# Mutating a minibinder against the pyruvate dehydrogenase complex repressor

The surface this binder covers is made of several helices and the loops between them, with hydrophobic side chains lying among charged and polar ones. It belongs to the pyruvate dehydrogenase complex repressor of Pseudomonadota, and the binder is a helical miniprotein of 63 residues.

Target sequence: MTDTSPFDPIGHESIANAVVDQIESMIVDGILKEGHRLPSERELAEAMGVSRPKLREALQTLESRGLVSVRHGEGSFIASLTGRAMSPALLALYARHGRAFYDYLEYRREQEGFAARIAAQRATQSDKERLSEIISEMQTAWENDDIESSQEADLRLHVAVVDASQNTTLIHMMASVYDLTRQGVFYNRKFLRTMDGTGERLLQQHKDIVQAILDGDPDAAETAARTHMDFVEESFRIGEDQKAREERASKRRKLSG

Starting binder: MIEIARYLLKRGDMEKLFKLLYYMAEEDPNNEEFQEFLREVYRYVRKHGINRRADQIYFYFTH

Backbone model:
């Protein structure tokens, strides 16, 4: 009716929009990643200082935008954001073909090198503290011969380096890439060979990456991350070559008796 | 198959043990019983300083 009022109405929609904006920002920043389970409506409303009806309204908006998936009896989850790249068909293809695995390693090498470089420039104090904590956990798992904790810490370290880059697109894309490793269906699971590696070399390589980030040295961070991935790839290639040579030698022995 | 592998571990026959583990990994790498046994082998090879074998298992679980 009139634009003459000096006061603007305060509406309930602005509270729900503020909740939507906060959750969207957390998704953009990679704080909330694909598949993360949100706290219950009650817990979220309490944490955000809003009524449950307003929170429910915000979640409905987020669901209509395709950012949240509500599963009755199980809660609310961050929706699939990256599309078909992580399809079950692609995972199965990667499990059957070694070329796809080496392409995956090449992709990781380039992206992790870039992520480490940027992390050396953009890591916050909180990021640096988290990286140091994960390295300490890796060291402890190594000392205790605790392979399960070693596996968990390894994945968390690579994710944390990417998070420390503060590049929201890189964070989201790499979360999907690391999910392939978590699912454990890669072709490399069929081979238990290494070239020269010790667990100590792998651990030291992780320490070198983190140290370069702590030092704020982008070139050293990128080099350390790429060197680590090169070592991993070469270890598998040498193992495959050794297996192939042994199989050929075995066949020759059987033919010649 | 796990029973044969466990016997080989008890005898300390690393060459035959790992030949069998390589075969088992190729047949069904995500078998939970195999993976639990592989964790047991890891502790053994770490304890006995058999670093190449430890590295193989480390790579299996972390890469």
């Amino acid at each position: 009716m009139t634009d003459t009022s000096p006061f603007d109405p305060i509406g309930h929609e602005s509270i729900a929009n503020a909740v939507v904006d906060q959750i969207e920002s957390m998704i953009v920043d990679g704080i909330l990643k694909e598949g993360h389970r949100l706290p219950s409506e009650r817990e979220l409303a309490e944490a955000m200082g809003v009524s449950r009806p307003k929170l429910r309204e915000a979640l409905q908006t987020l669901e209509s935008r395709g950012l949240v998936s509500v599963r009755h009896g199980e809660g609310s989850f961050i929706a699939s954001l990256t599309g078909r790249a992580m399809s079950p068909a692609l995972l199965a293809l990667y499990a059957r073909h070694g070329r796809a695995f080496y392409d995956y390693l090449e992709y990781r090498r380039e992206q992790e090198g870039f992520a480490a470089r940027i992390a050396a420039q953009r890591a916050t104090q909180s990021d640096k503290e988290r990286l140091s904590e994960i390295i300490s956990e890796m060291q402890t798992a190594w000392e205790n011969d605790d392979i399960e904790s070693s596996q968990e810490a390894d994945l968390r370290l690579h994710v944390a380096v990417v998070d420390a880059s503060q590049n929201t697109t890189l964070i989201h894309m790499m979360a999907s890439v690391y999910d392939l490793t978590r699912q454990g269906v890669f072709y490399n699971r069929k081979f238990l060979r290494t070239m020269d590696g010790t667990g100590e070399r792998l651990l030291q390589q992780h320490k070198d990456i983190v140290q370069a980030i702590l030092d704020g040295d982008p070139d050293a961070a990128e080099t350390a991350a790429r060197t680590h991935m090169d070592f991993v790839e070469e270890s598998f290639r040498i193992g495959e070559d050794q297996k192939a040579r042994e199989e050929r030698a075995s066949k020759r022995r059987k033919l010649s008796g | 198959m796990i029973e044969i592998a466990r016997y080989l571990l008890k005898r300390g026959d690393m060459e035959k043990l790992f030949k069998l583990l390589y075969y088992m990994a190729e047949e069904d790498p995500n078998n939970e019983e195999f993976q639990e046994f592989l964790r047991e082998v890891y502790r053994y090879v770490r304890k006995h300083g058999i670093n190449r074998r430890a590295d193989q298992i480390y790579f299996y679980f972390t890469h």

Every structure and outcome here is a model's prediction, plausible but untested by experiment. Each variant mutates the parent, meaning the best binder so far, and is compared with it.

## 1. What does Y58F do?

It gives a poorer predicted binder. In binder helix 4, Tyr58 rests against the target's Trp142, Ile147, Ser150 and Leu202. Phenylalanine keeps these contacts, so the missing hydroxyl may matter, although binder Arg52 also loses its salt bridge to target Asp196.

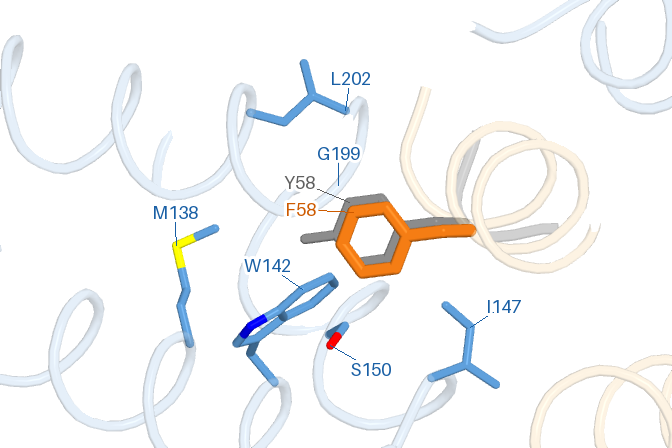
Y58F, with the old side chain gray, the new one orange, and target residues including Trp142, Ile147 and Leu202 blue. Only one of the repeated predictions is pictured each time, with dashes for its possible hydrogen bonds; the text counts only contacts that most of the models share.

## 2. How does R46E/Q56R fare?

The pair is computed to be strongly unfavorable. In the parent, Arg46 of helix 3 forms a salt bridge with target Asp145, while Gln56 of helix 4 touches target Leu192 and Arg193. The variant has no reliable placement. Each mutation brings like charges together, so either could be responsible.

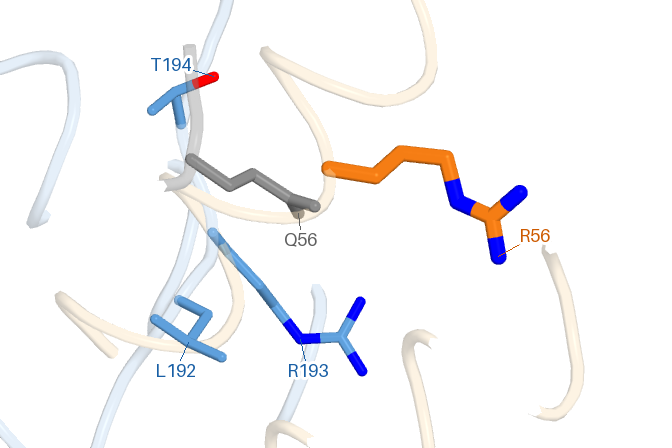
Q56R, laid onto the parent's pose, near target Leu192, Arg193 and Thr194.

## 3. What comes of F59Y/F61Y?

This variant is a much poorer predicted binder, with an uncertain position on the target. The parent's Phe59, in helix 4, lies among target Leu202, Phe231, Val232 and Phe236, and its Phe61 meets target Ile147 and Gln151. Burying a hydroxyl may be costly at either site.

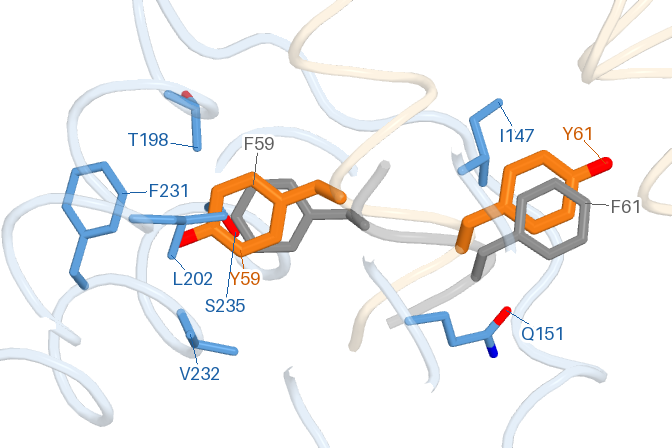
F59Y/F61Y among target Ile147, Gln151, Leu202 and Phe231.

## 4. What about K47P/D55E?

Predicted binding is far poorer, and no dependable pose emerges. Binder Asp55 had hydrogen-bonded to the backbone of target Thr198 and Gly199, whereas binder Lys47 only grazed target Asp145. The longer glutamate may spoil those bonds, proline may distort helix 3, or both.

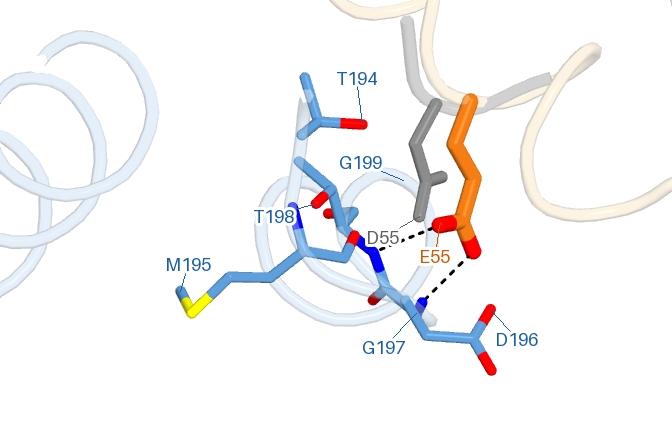
D55E beside the target stretch from Thr194 to Gly199.

## 5. What is the effect of Y58S?

It is computed to be highly unfavorable, leaving the binder without a clear placement. Serine retains a hydroxyl but probably cannot fill the space that the ring occupies between target Trp142, Ile147 and Leu202.

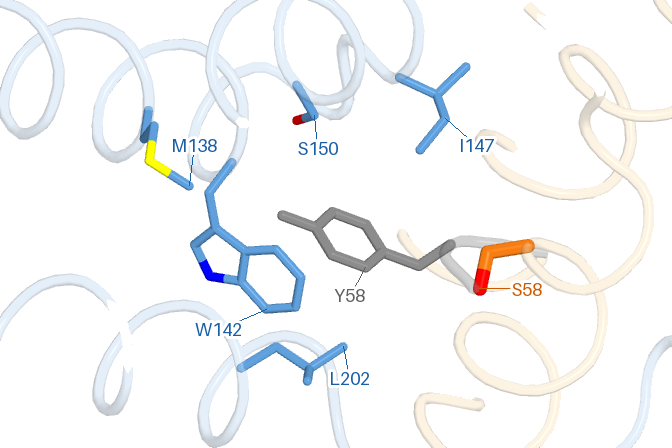
Y58S, overlaid on the parent's pose, with target Trp142, Ile147 and Leu202.

## 6. How does R39S compare?

Predicted binding is about the same, and the parent stays. Arg39, in binder helix 3, leans on target Ile147 and Glu148, which serine scarcely reaches. New contacts elsewhere, including binder Arg43 against target Asp145, may offset the loss.

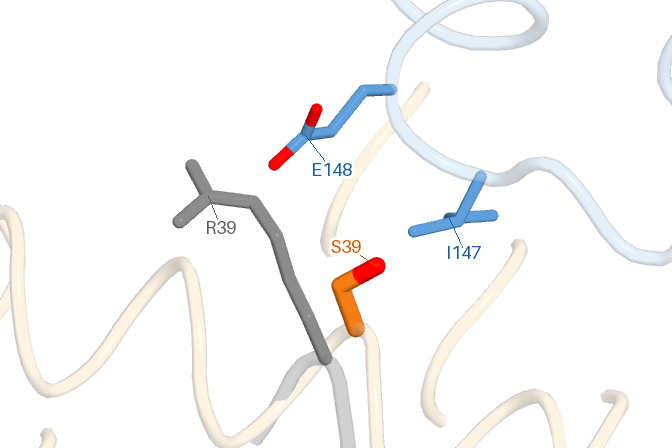
R39S next to target Ile147 and Glu148.

## 7. What happens with R46Y?

The result is a far poorer predicted binder with no trustworthy pose. The parent's Arg46 both pairs with target Asp145 and hydrogen-bonds to the backbone of target Trp142. Neutral tyrosine cannot form that salt bridge, which suggests that positive charge matters here.

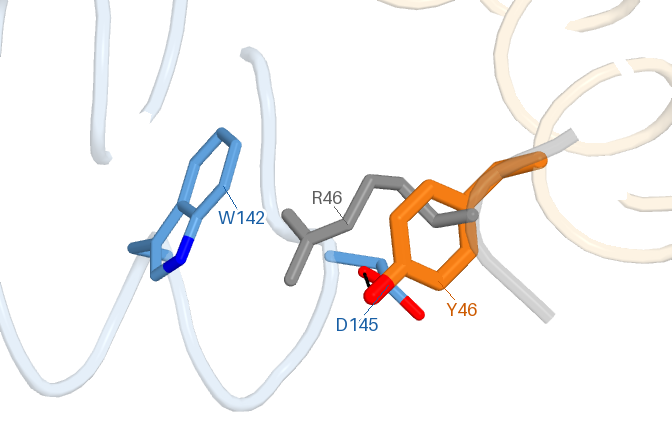
R46Y beside target Trp142 and Asp145.

## 8. What does F59L/T62V do?

It makes a better predicted binder and becomes the parent. Binder Leu59 retains target Thr194, Ser235 and Phe236, adds Thr198, and gives up Leu202, Phe231 and Val232. In the binder's tail, Val62 keeps threonine's contact with target Asp154 and also reaches Ser150.

Meanwhile Phe18, Leu21 and Tyr22 of binder helix 2 gather around target Phe191. Covering that hydrophobic ring may account for the gain, but neither mutation can be credited alone.

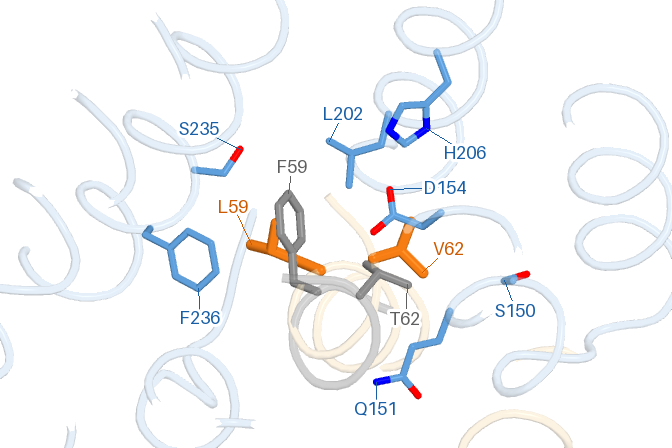
F59L/T62V with target Ser150, Asp154, Ser235 and Phe236.

## 9. How does Q56M fare?

The mutation is computed to be unfavorable. Binder Gln56 lies along target Phe191, Leu192 and Arg193, whereas methionine touches only the last two. A looser fit against this loop may outweigh the hydrogen bonds gained elsewhere.

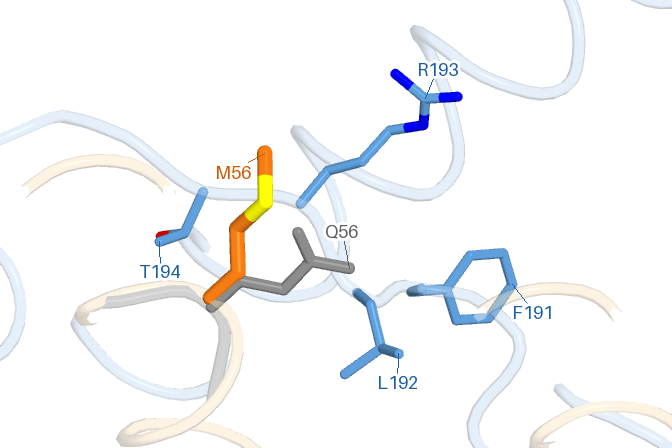
Q56M along target Phe191, Leu192 and Arg193.

## 10. What follows from R39L?

Predicted binding is much poorer, and the binder cannot be placed with confidence. Its Arg39 had touched target Ile147 and Glu148. Since serine was tolerated in the earlier parent, lost charge alone is an unlikely cause; a hydrophobic side chain may suit this partly polar spot poorly.

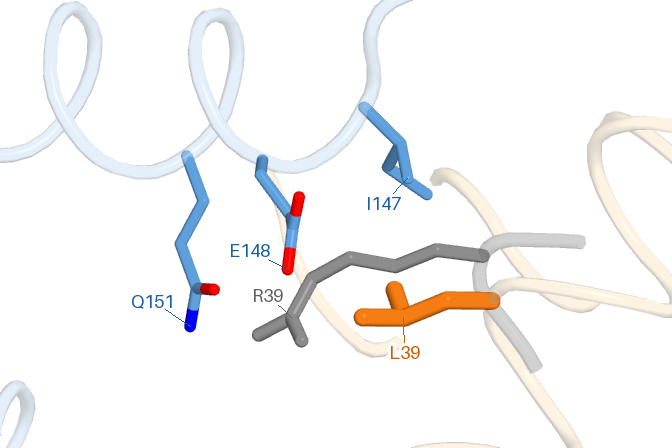
R39L near target Ile147, Glu148 and Gln151.

## 11. What about N51K/V62K?

Together they are computed to be very unfavorable, with no settled pose. The parent's Asn51 has no lasting target contact, while its Val62 sits against target Ser150 and Asp154. Lysine might be too long for position 62 despite the nearby acid, though an effect of N51K cannot be excluded.

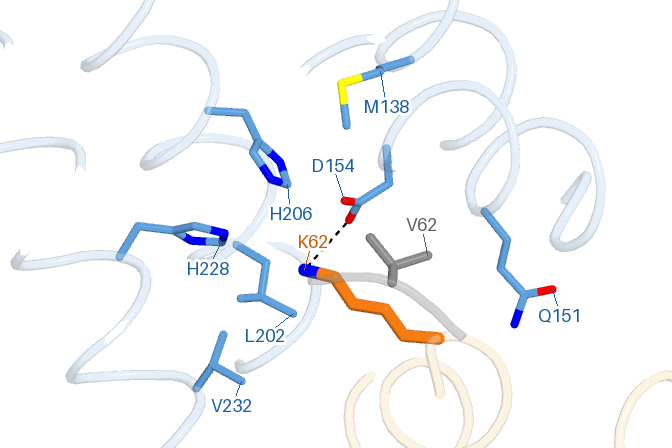
V62K among target Gln151, Asp154, His206 and His228.

## 12. How does Y58N compare?

It is a far poorer predicted binder, and its placement is unresolved. Binder Tyr58 spans target Trp142, Ile147, Gly199 and Leu202. A short polar amide is probably a poor match for that largely nonpolar surface.

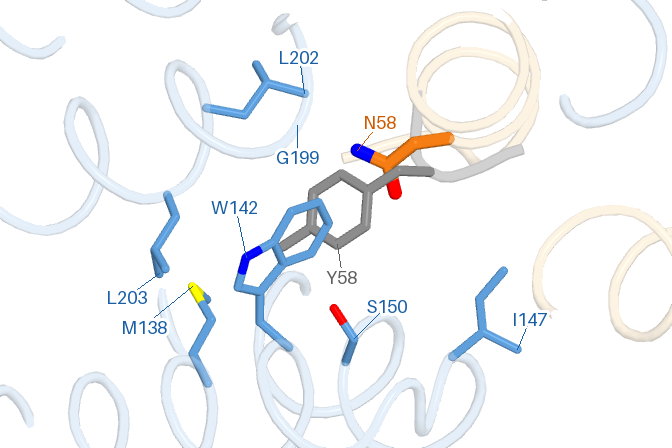
Y58N with target Trp142, Ile147, Gly199 and Leu202.

## 13. What happens with A25V?

The mutation is computed to be favorable and is carried forward. In binder helix 2, Ala25 already touches target Phe191, and valine's extra methyl groups plausibly enclose the ring more snugly.

Polar contacts elsewhere may contribute. Binder Arg39 hydrogen-bonds to target Gln151, binder Arg52 regains its salt bridge to target Asp196, and binder Tyr60 bonds through its backbone to target Lys190. Binder Tyr22, however, lets go of target Lys243.

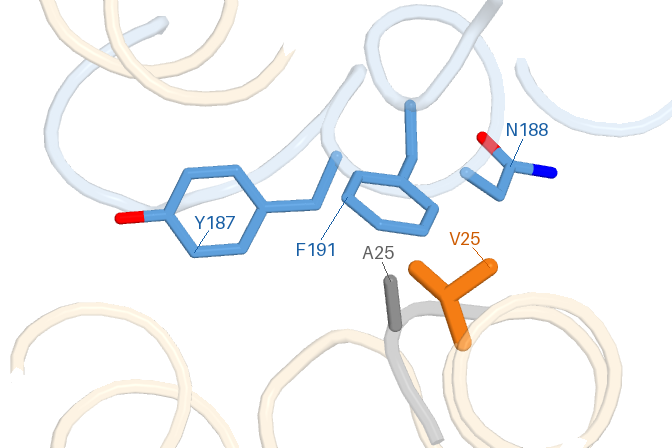
A25V near target Tyr187, Asn188 and Phe191.

## 14. What comes of R52K/Y60F?

These helix 4 mutations yield a poorer predicted binder. Binder Lys52 keeps a backbone hydrogen bond to target Asp196 but lacks arginine's salt bridge. Binder Phe60 still meets target Tyr187, Lys190 and Phe191, but its backbone no longer bonds to Lys190. Either loss could explain the decline.

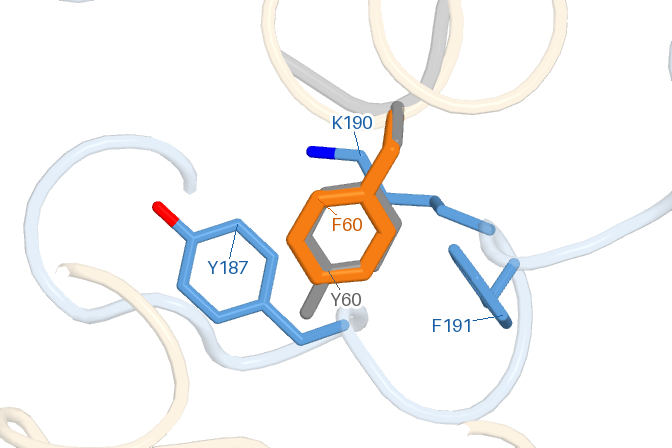
Y60F against target Tyr187, Lys190 and Phe191.

## 15. What is the effect of E27I/Q56M?

The pair is computed to be roughly neutral and is not kept. Binder position 27 makes no consistent target contact with either side chain. Binder Met56 loses glutamine's hydrogen bond to the backbone of target Leu192, but this time stays against Phe191. That may explain the milder result than with Q56M alone, although both E27I and the parent's Val25 are new since then.

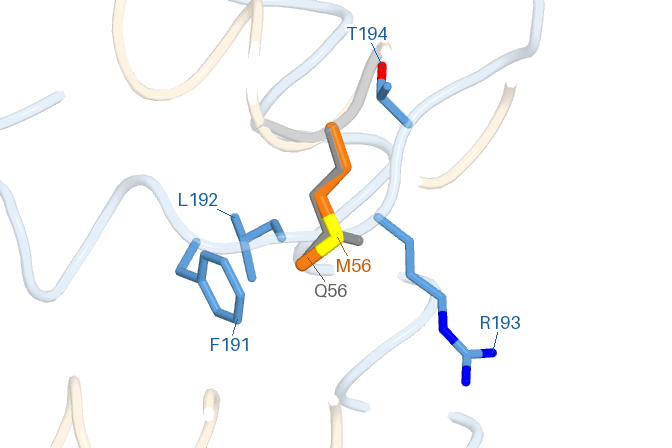
Q56M beside target Phe191, Leu192, Arg193 and Thr194.

## 16. What does Y58S do in this parent?

It again gives a much poorer predicted binder with no reliable pose. The mutations adopted since the earlier attempt apparently cannot replace the ring's packing against target Trp142, Ile147 and Leu202.

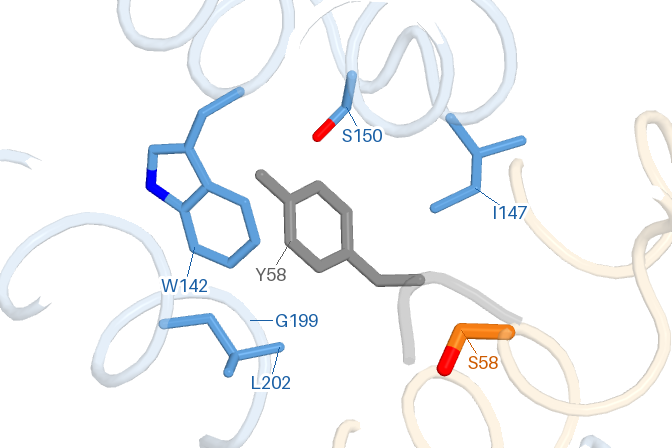
Y58S, superimposed on the parent's pose, with target Trp142, Ile147 and Leu202.

## 17. How does Y60S fare?

It is computed to be strongly unfavorable. Binder Tyr60 contacts target Tyr187, Lys190 and Phe191, whereas serine finds no steady partner. The binder shifts, and its Phe18, Leu21 and Tyr22 all leave target Phe191. The ring at position 60 therefore seems to help hold that cluster together.

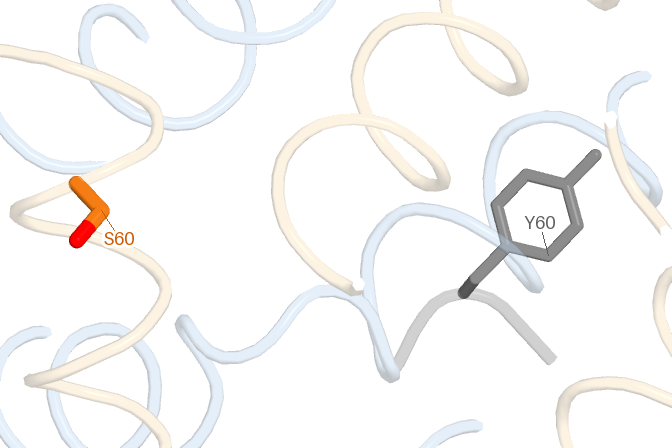
Y60S, with the parent laid onto the variant's pose and no target residue near enough to draw.

## Which design comes out best?

The variant from trial 13, carrying A25V/F59L/T62V, is the best overall and a far better predicted binder than the starting design.

Final binder: MIEIARYLLKRGDMEKLFKLLYYMVEEDPNNEEFQEFLREVYRYVRKHGINRRADQIYLYFVH

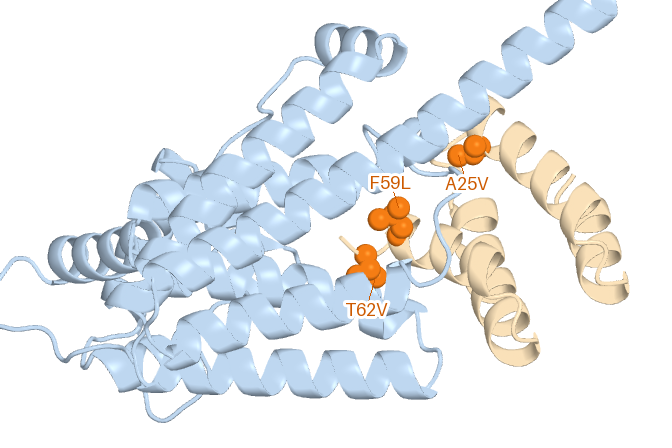
The final complex, with the target pale blue, the binder pale orange, and the A25V/F59L/T62V side chains as orange spheres.

## What does this target want from a binder?

The predictions favor hydrophobic cover for target Phe191, supplied by the binder's Phe18, Leu21, Tyr22, Val25 and Leu38 together with an aromatic ring at position 60. They also favor tyrosine at binder position 58, against target Trp142, Ile147 and Leu202, where even phenylalanine falls short. Leucine at 59 and valine at 62 are favored as a pair.

Around this core, the preferred models pair binder Arg46 with target Asp145 and binder Arg52 with target Asp196, while binder Asp55 hydrogen-bonds to the target backbone from Gly197 to Gly199.

The predictions argue against small polar residues at binder positions 58 and 60, against replacing Arg46, and against leucine at 39, where serine is tolerated. Like charges across the interface, proline in a helix, added hydroxyls at 59 and 61, and lysine at 62 also look unfavorable, though each appears only in a double mutant.